The target was the catalytic subunit of molybdopterin synthase from Staphylococcus aureus, an enzyme of molybdenum cofactor biosynthesis. Its site spanned helices, strands and loops, with aromatic and aliphatic side chains lying among charged ones.

Target sequence: MKQFEIVIEPIQTEQYREFTINEYQGAVVVFTGHVREWTKGVKTEYLEYEAYIPMAEKKLAQIGDEINEKWPGTITSIVHRIGPLQISDIAVLIAVSSPHRKDAYRANEYAIERIKEIVPIWKKEIWEDGSKWQGHQKGNYEEAKREE

Starting minibinder, 92 residues: RTELERIAEQMANAKTLLELARLMKRAVRNWKRNGLTREKMEMVFDALLAFADANGPEGDELAEYLVEEAEKHRDNLDELEAKVEGFERVVQ

This is the structural model for those sequences.
Amino acid sequence: MKQFEIVIEPIQTEQYREFTINEYQGAVVVFTGHVREWTKGVKTEYLEYEAYIPMAEKKLAQIGDEINEKWPGTITSIVHRIGPLQISDIAVLIAVSSPHRKDAYRANEYAIERIKEIVPIWKKEIWEDGSKWQGHQKGNYEEAKREE
Amino acid sequence: RTELERIAEQMANAKTLLELARLMKRAVRNWKRNGLTREKMEMVFDALLAFADANGPEGDELAEYLVEEAEKHRDNLDELEAKVEGFERVVQ
């Protein structure tokens, strides 16, 4: 595994948590983001994420650097899954450890917000057309997340 | 070695934003003539990232822009070409 990575296969959660642990870390906070239904009553069949992996991983590592600067002593690992995902699959996992728990919480929240801001991952929604059928190239392109 | 491979090599070694823009325009025209695949697209993206690594924050921003525009418009290469031509004019 790598500290900051994009994967195509299901996320194996424990290795990222374990990466962040050493004798100086008193807390670890793990966030998992899961695929959920878009809206009640509207059928989303599946989501597909796409990314140019080297650039996405570079931006994930940049977030790690930002966290280290803001909260010295933290250790961060981030993984995002791409390809087709089903409802409830883990799309993203963020593990942050720190000597004391407050920094781990703060840094973890920072990480998920920065992922949404700077990591170039595109989302494609596929739904059955009861009224219409659409495929999206990128989540950011369509601003589809804004319409949730 | 294909034409696209030669273009990508030149992009990786480009020294200016204008040179990169012109090479990107050539890459898009090659895609229009010969078809676009994920492999062909990522070959160009690898070159854009190499350019970015050699050209600091401005190179990073341009590479990110071009990758995002190519992903956004991969099903409409006429529109992608227009975006690249617009950028070329800005940096001239």

Nothing was tested in the laboratory: all structures and effects on binding were computed.

At the start, the binder's third helix gathered Glu42, Phe45 and Asp46 around target Tyr52, while its Leu49 rested on target Pro54. The fourth helix ran past target Met55, Lys59 and Trp122, and salt bridges reached target Glu50, Lys58 and Lys59. Each variant was made from the running best, initially this design, and compared with it.

The substitution E42F, in the third helix, was predicted to impair binding. Glutamate had lain against target Tyr52, a plausible partner for an aromatic ring, but the variant could not be placed reliably on the target. There were therefore no new contacts to explain the result, and the starting design stood.

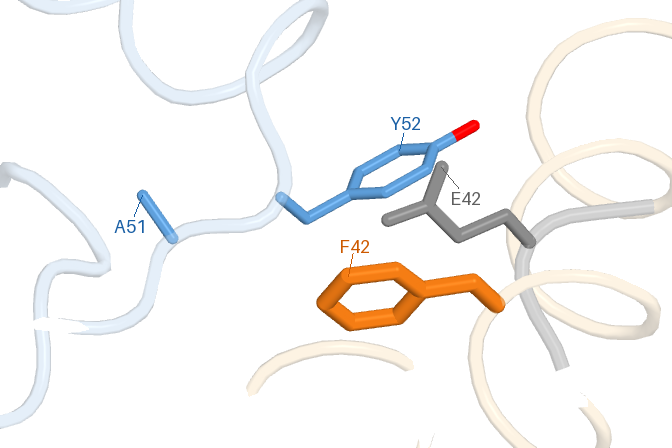
E42F near target Ala51 and Tyr52, with the old side chain gray, the new one orange and target residues blue. Dashes in these pictures mark polar contacts in a single prediction; only those that persist from model to model count as bonds in the text.

E64T, in the fourth helix, gave a far better predicted binder and became the running best. Glutamate had touched target Met55 and Lys59 and formed a salt bridge with the lysine. Threonine kept both contacts and hydrogen-bonded to that lysine, which now paired with binder Asp60. Binder Arg38 lost its hydrogen bond to the backbone of target Ala51. The shorter side chain may have fitted the space better while a neighbor took over the charge pairing.

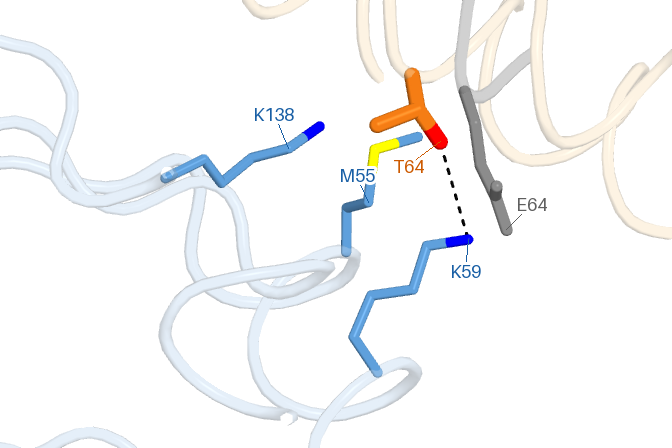
E64T with target Met55, Lys59 and Lys138.

Together, E42F and E71G were expected to help greatly, and both were carried forward. Phe42 lay against target Tyr52, as glutamate had. In the fourth helix, Glu71 had rested on target Trp122 close to the like charge of target Glu50, whereas glycine only grazed the tryptophan. The binder shifted, gaining a salt bridge from its Arg38 to target Glu50 and contacts from its Phe45 and Thr64 to target Trp122 and Ile118, respectively. Losses included the bridge from binder Asp60 to target Lys58. Relief of charge repulsion was a plausible explanation, but neither substitution was tried alone on this background, so the credit belonged to the pair.

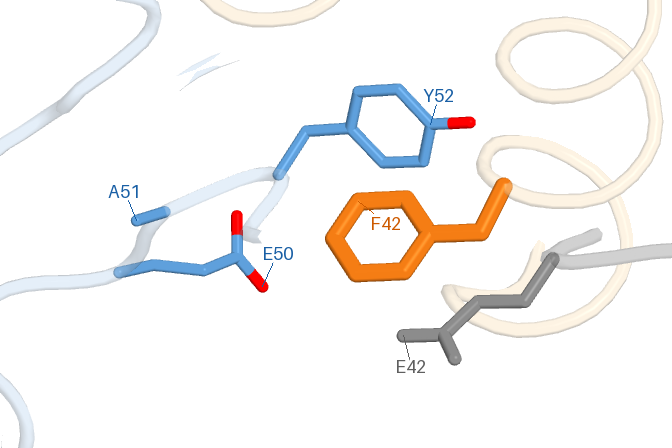
E42F with target Glu50, Ala51 and Tyr52.

F87A, in the fifth helix, left predicted binding about the same and was not kept. Phenylalanine had made no consistent contact with the target. Alanine touched target Tyr141, while binder Thr64 parted from target Ile118, an exchange that apparently brought no net benefit.

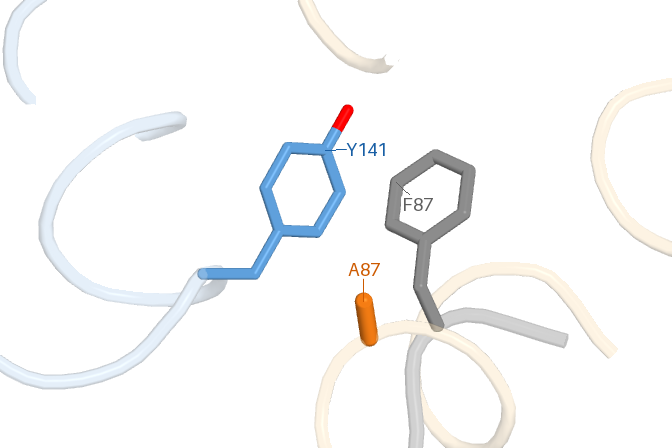
F87A with target Tyr141.

The G71M variant was expected to be a weaker binder, and glycine stayed. Methionine reached target Pro120, Ile121 and Trp122, much more surface than glycine had touched. However, the binder moved, separating its Phe45 from target Trp122, its Thr64 from target Ile118 and its Val67 from target Pro120. A long side chain here probably acted as a wedge, making its own contacts at the expense of its neighbors'.

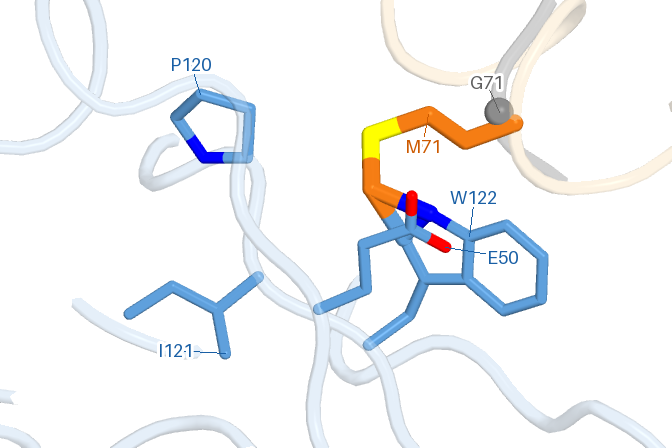
G71M with target Glu50, Pro120, Ile121 and Trp122.

D75G, in the loop after the fourth helix, was expected neither to help nor to hurt, and was set aside. Aspartate had only brushed target Trp133, and glycine found no regular partner, suggesting that little depended on this side chain.

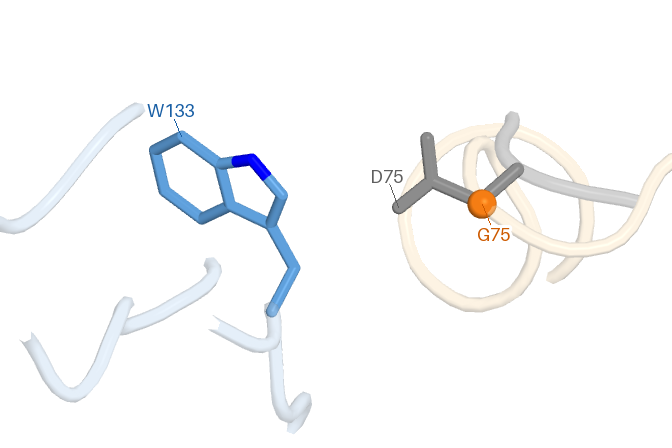
D75G with target Trp133.

Combining Y65N and V67Y in the fourth helix produced a far poorer predicted binder, and neither was retained. Position 65 had no lasting target contact with either residue. Val67 had nestled among target Met55, Pro120 and Trp122. Tyrosine kept the first two, reached target Lys59 and hydrogen-bonded to the backbone of target Ile118. As the binder shifted, its Phe45 lost a backbone hydrogen bond to target Tyr52, and its Leu49 left target Tyr52 and Pro54. The large ring may have pried the third helix away, although an effect of Y65N could not be excluded.

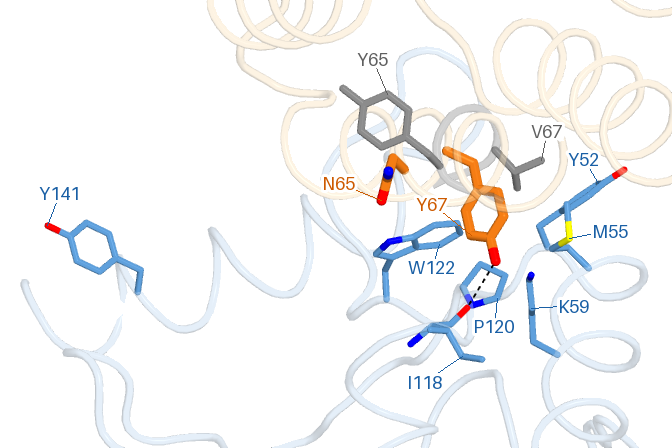
V67Y and Y65N with target Tyr52, Met55, Lys59, Ile118, Pro120, Trp122 and Tyr141.

E68I, also in the fourth helix, was predicted to improve binding and joined the running best. The backbone hydrogen bond to target Trp122 survived, and isoleucine added packing against target Ile118 and Pro120. A branched hydrocarbon presumably suited this nonpolar patch better than a carboxylate, which is costly to remove from water.

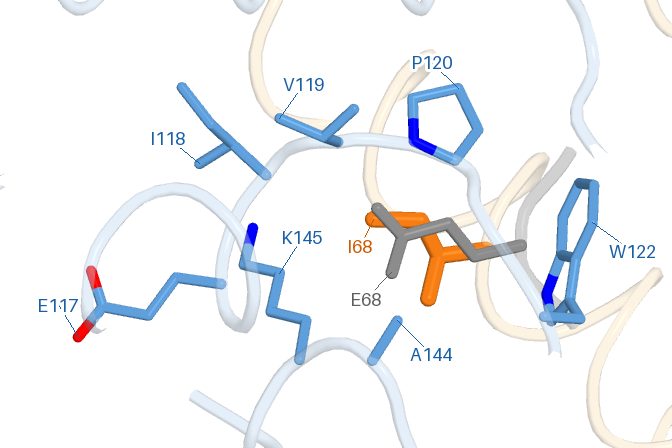
E68I with target residues including Ile118, Pro120 and Trp122.

With K72A, predicted binding was essentially unchanged, so lysine remained. Near the end of the fourth helix, it had skimmed target Trp122 and Tyr141, and alanine made similarly faint contact with target Trp122, Trp133 and Gly135. The binder shifted, but neither side chain appeared to contribute much.

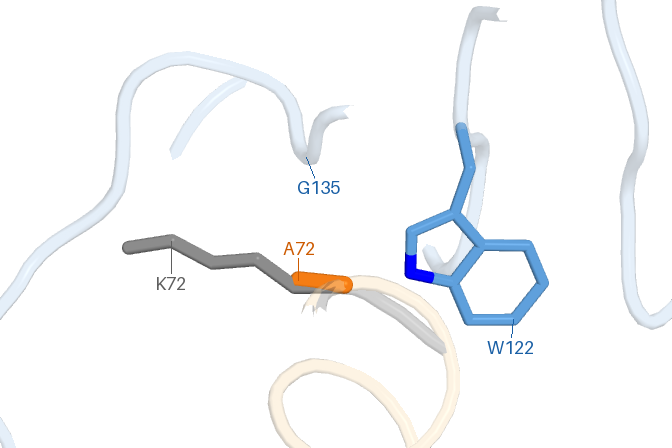
K72A with target Trp122 and Gly135, the old binder superimposed on the new pose.

F45Y, in the third helix, gave a comparable predicted binder and was not adopted. Tyrosine reproduced phenylalanine's packing against target Tyr52 and Trp122 and its backbone hydrogen bond to the former, although binder Val67 slipped off target Pro120. The shared aromatic ring seemed to matter more than the added hydroxyl.

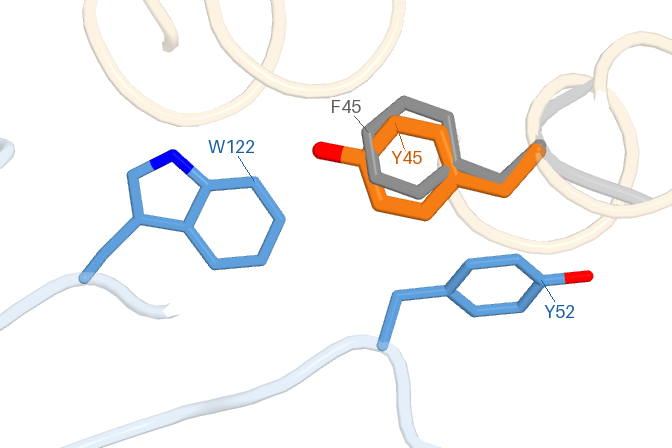
F45Y with target Tyr52 and Trp122, the old binder superimposed on the new pose.

A helical turn further along, L49A had little predicted effect, and leucine was kept. It had covered target Tyr52, Pro54 and Met55, whereas alanine reached only the tyrosine. Binder Phe45 also lost its backbone hydrogen bond. In the altered pose, binder Glu61 and Leu62 met target Tyr141, and Glu61 paired with target Lys145, but whether these gains offset the losses was unclear.

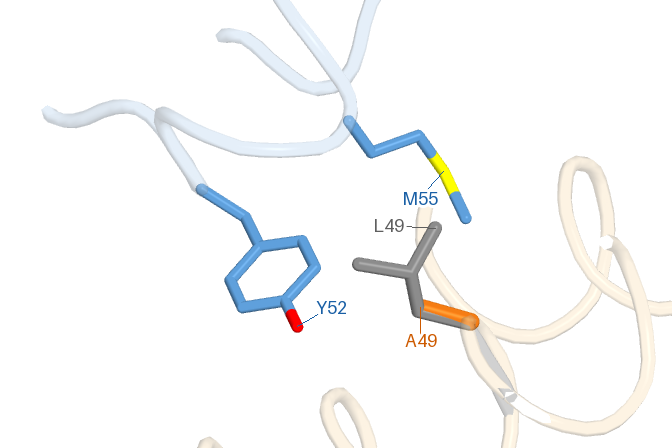
L49A with target Tyr52 and Met55, the old binder overlaid on the new pose.

The variant carrying D60N and E69Y, both in the fourth helix, was expected to bind about as well as the running best and did not replace it. Asparagine exchanged the salt bridge to target Lys59 for a hydrogen bond. Tyr69 hydrogen-bonded to the backbone of target Gly139, where glutamate had lacked a stable partner. The binder moved and its Val67 left target Pro120, so gains and losses may have canceled.

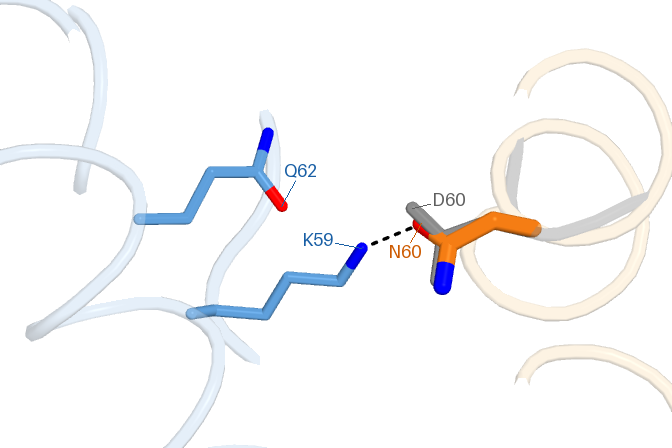
D60N with target Lys59 and Gln62, the old binder overlaid on the new pose.

D60N alone was predicted to be roughly neutral and was not carried forward. The amide again hydrogen-bonded to target Lys59 in place of the salt bridge, suggesting that a polar partner served this lysine about as well as a charged one.

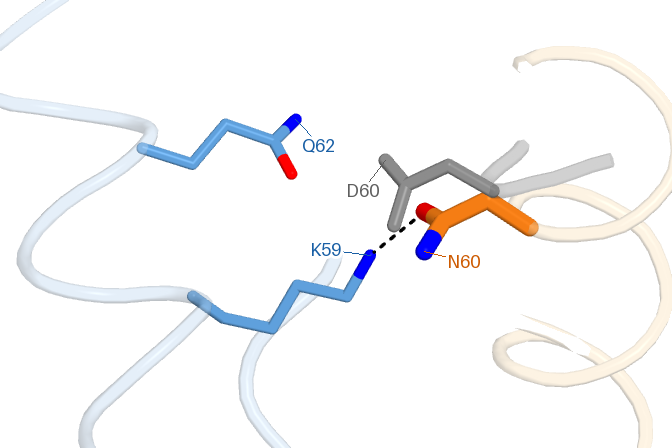
D60N with target Lys59 and Gln62.

Pairing R38K with I68M made no appreciable difference to predicted binding, and the running best stood. In the third helix, lysine still touched target Glu50 but lacked arginine's salt bridge. Methionine preserved isoleucine's contacts and, in a shifted pose, extended to target Glu117, Val119 and Gln137, with a backbone hydrogen bond to the glutamine. Broader packing may have balanced the lost ion pair, though the two effects were not separated.

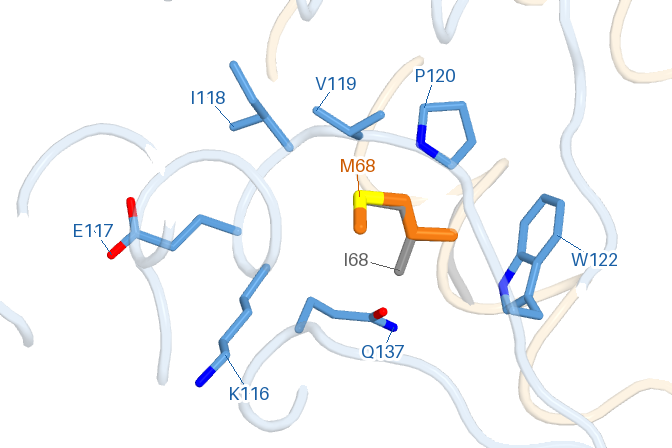
I68M with target residues including Glu117, Ile118, Val119, Pro120, Trp122 and Gln137, the old binder superimposed on the new pose.

The loop substitution D75S yielded a similar predicted binder and was left out. In the running best, aspartate lay against target Lys138. Serine instead touched target Lys132 and hydrogen-bonded to the backbone of target Trp133. As with glycine, the identity of this residue seemed to matter little.

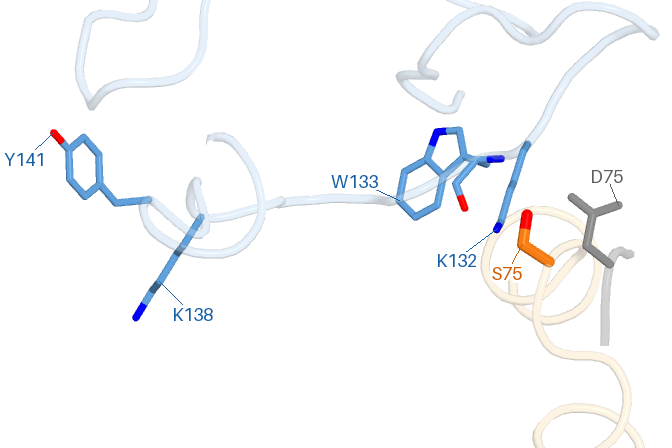
D75S with target Lys132, Trp133, Lys138 and Tyr141.

L49W was expected to hurt binding, so leucine stayed. Tryptophan touched the same target residues, Tyr52, Pro54 and Met55, but the binder shifted, and its Arg38, Thr64 and Val67 lost their packing against target Glu50, Ile118 and Pro120, respectively. Since alanine had been tolerated, this position appeared more sensitive to added bulk than to its removal.

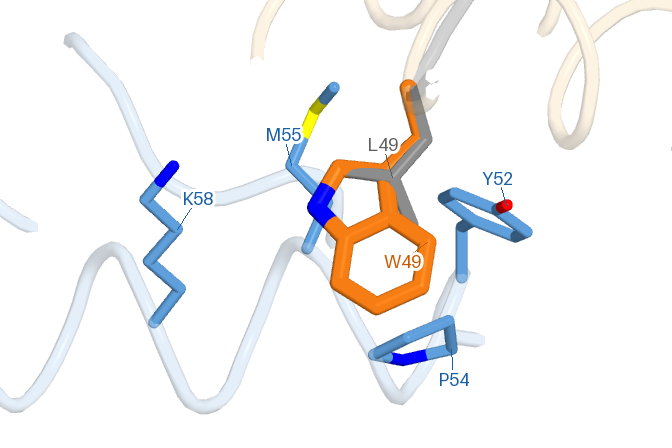
L49W with target Tyr52, Pro54, Met55 and Lys58, the old binder overlaid on the new pose.

The best design overall carried E42F, E64T, E68I and E71G. It was expected to be a far stronger binder than the start, and its interface was modeled with confidence.

Final sequence: RTELERIAEQMANAKTLLELARLMKRAVRNWKRNGLTREKMFMVFDALLAFADANGPEGDELATYLVIEAGKHRDNLDELEAKVEGFERVVQ

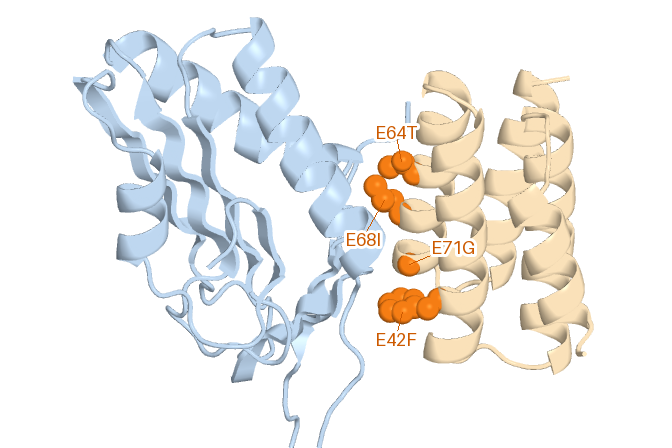
The final complex, with the target pale blue, the binder pale orange and side chains that differ from the start as orange spheres.

The predictions favored a binder that laid two helices closely across the target's nonpolar surface. On the third helix, Phe42, Phe45 and Leu49 surrounded target Tyr52, and Asp46 hydrogen-bonded to it. Position 45 accepted phenylalanine or tyrosine, while Phe42 was favored only in the company of Thr64 and Gly71. On the fourth helix, the compact, uncharged Thr64, Val67 and Ile68 together covered target Met55, Ile118, Pro120 and Trp122, with threonine also supplying a hydrogen bond to target Lys59. Around this core, binder Arg38 and Arg74 paired with target Glu50, binder Asp53 with target Lys58, and aspartate or asparagine at binder position 60 with target Lys59. Binder positions 72, 75 and 87 tolerated the smaller residues tried.

The predictions disfavored glutamate at binder positions 64 and 68, and probably at 71, near target Glu50. They also disfavored added bulk at binder positions 49 and 71, and probably at 67. At those positions, larger side chains made ample contacts of their own but appeared to unseat the rest of the interface.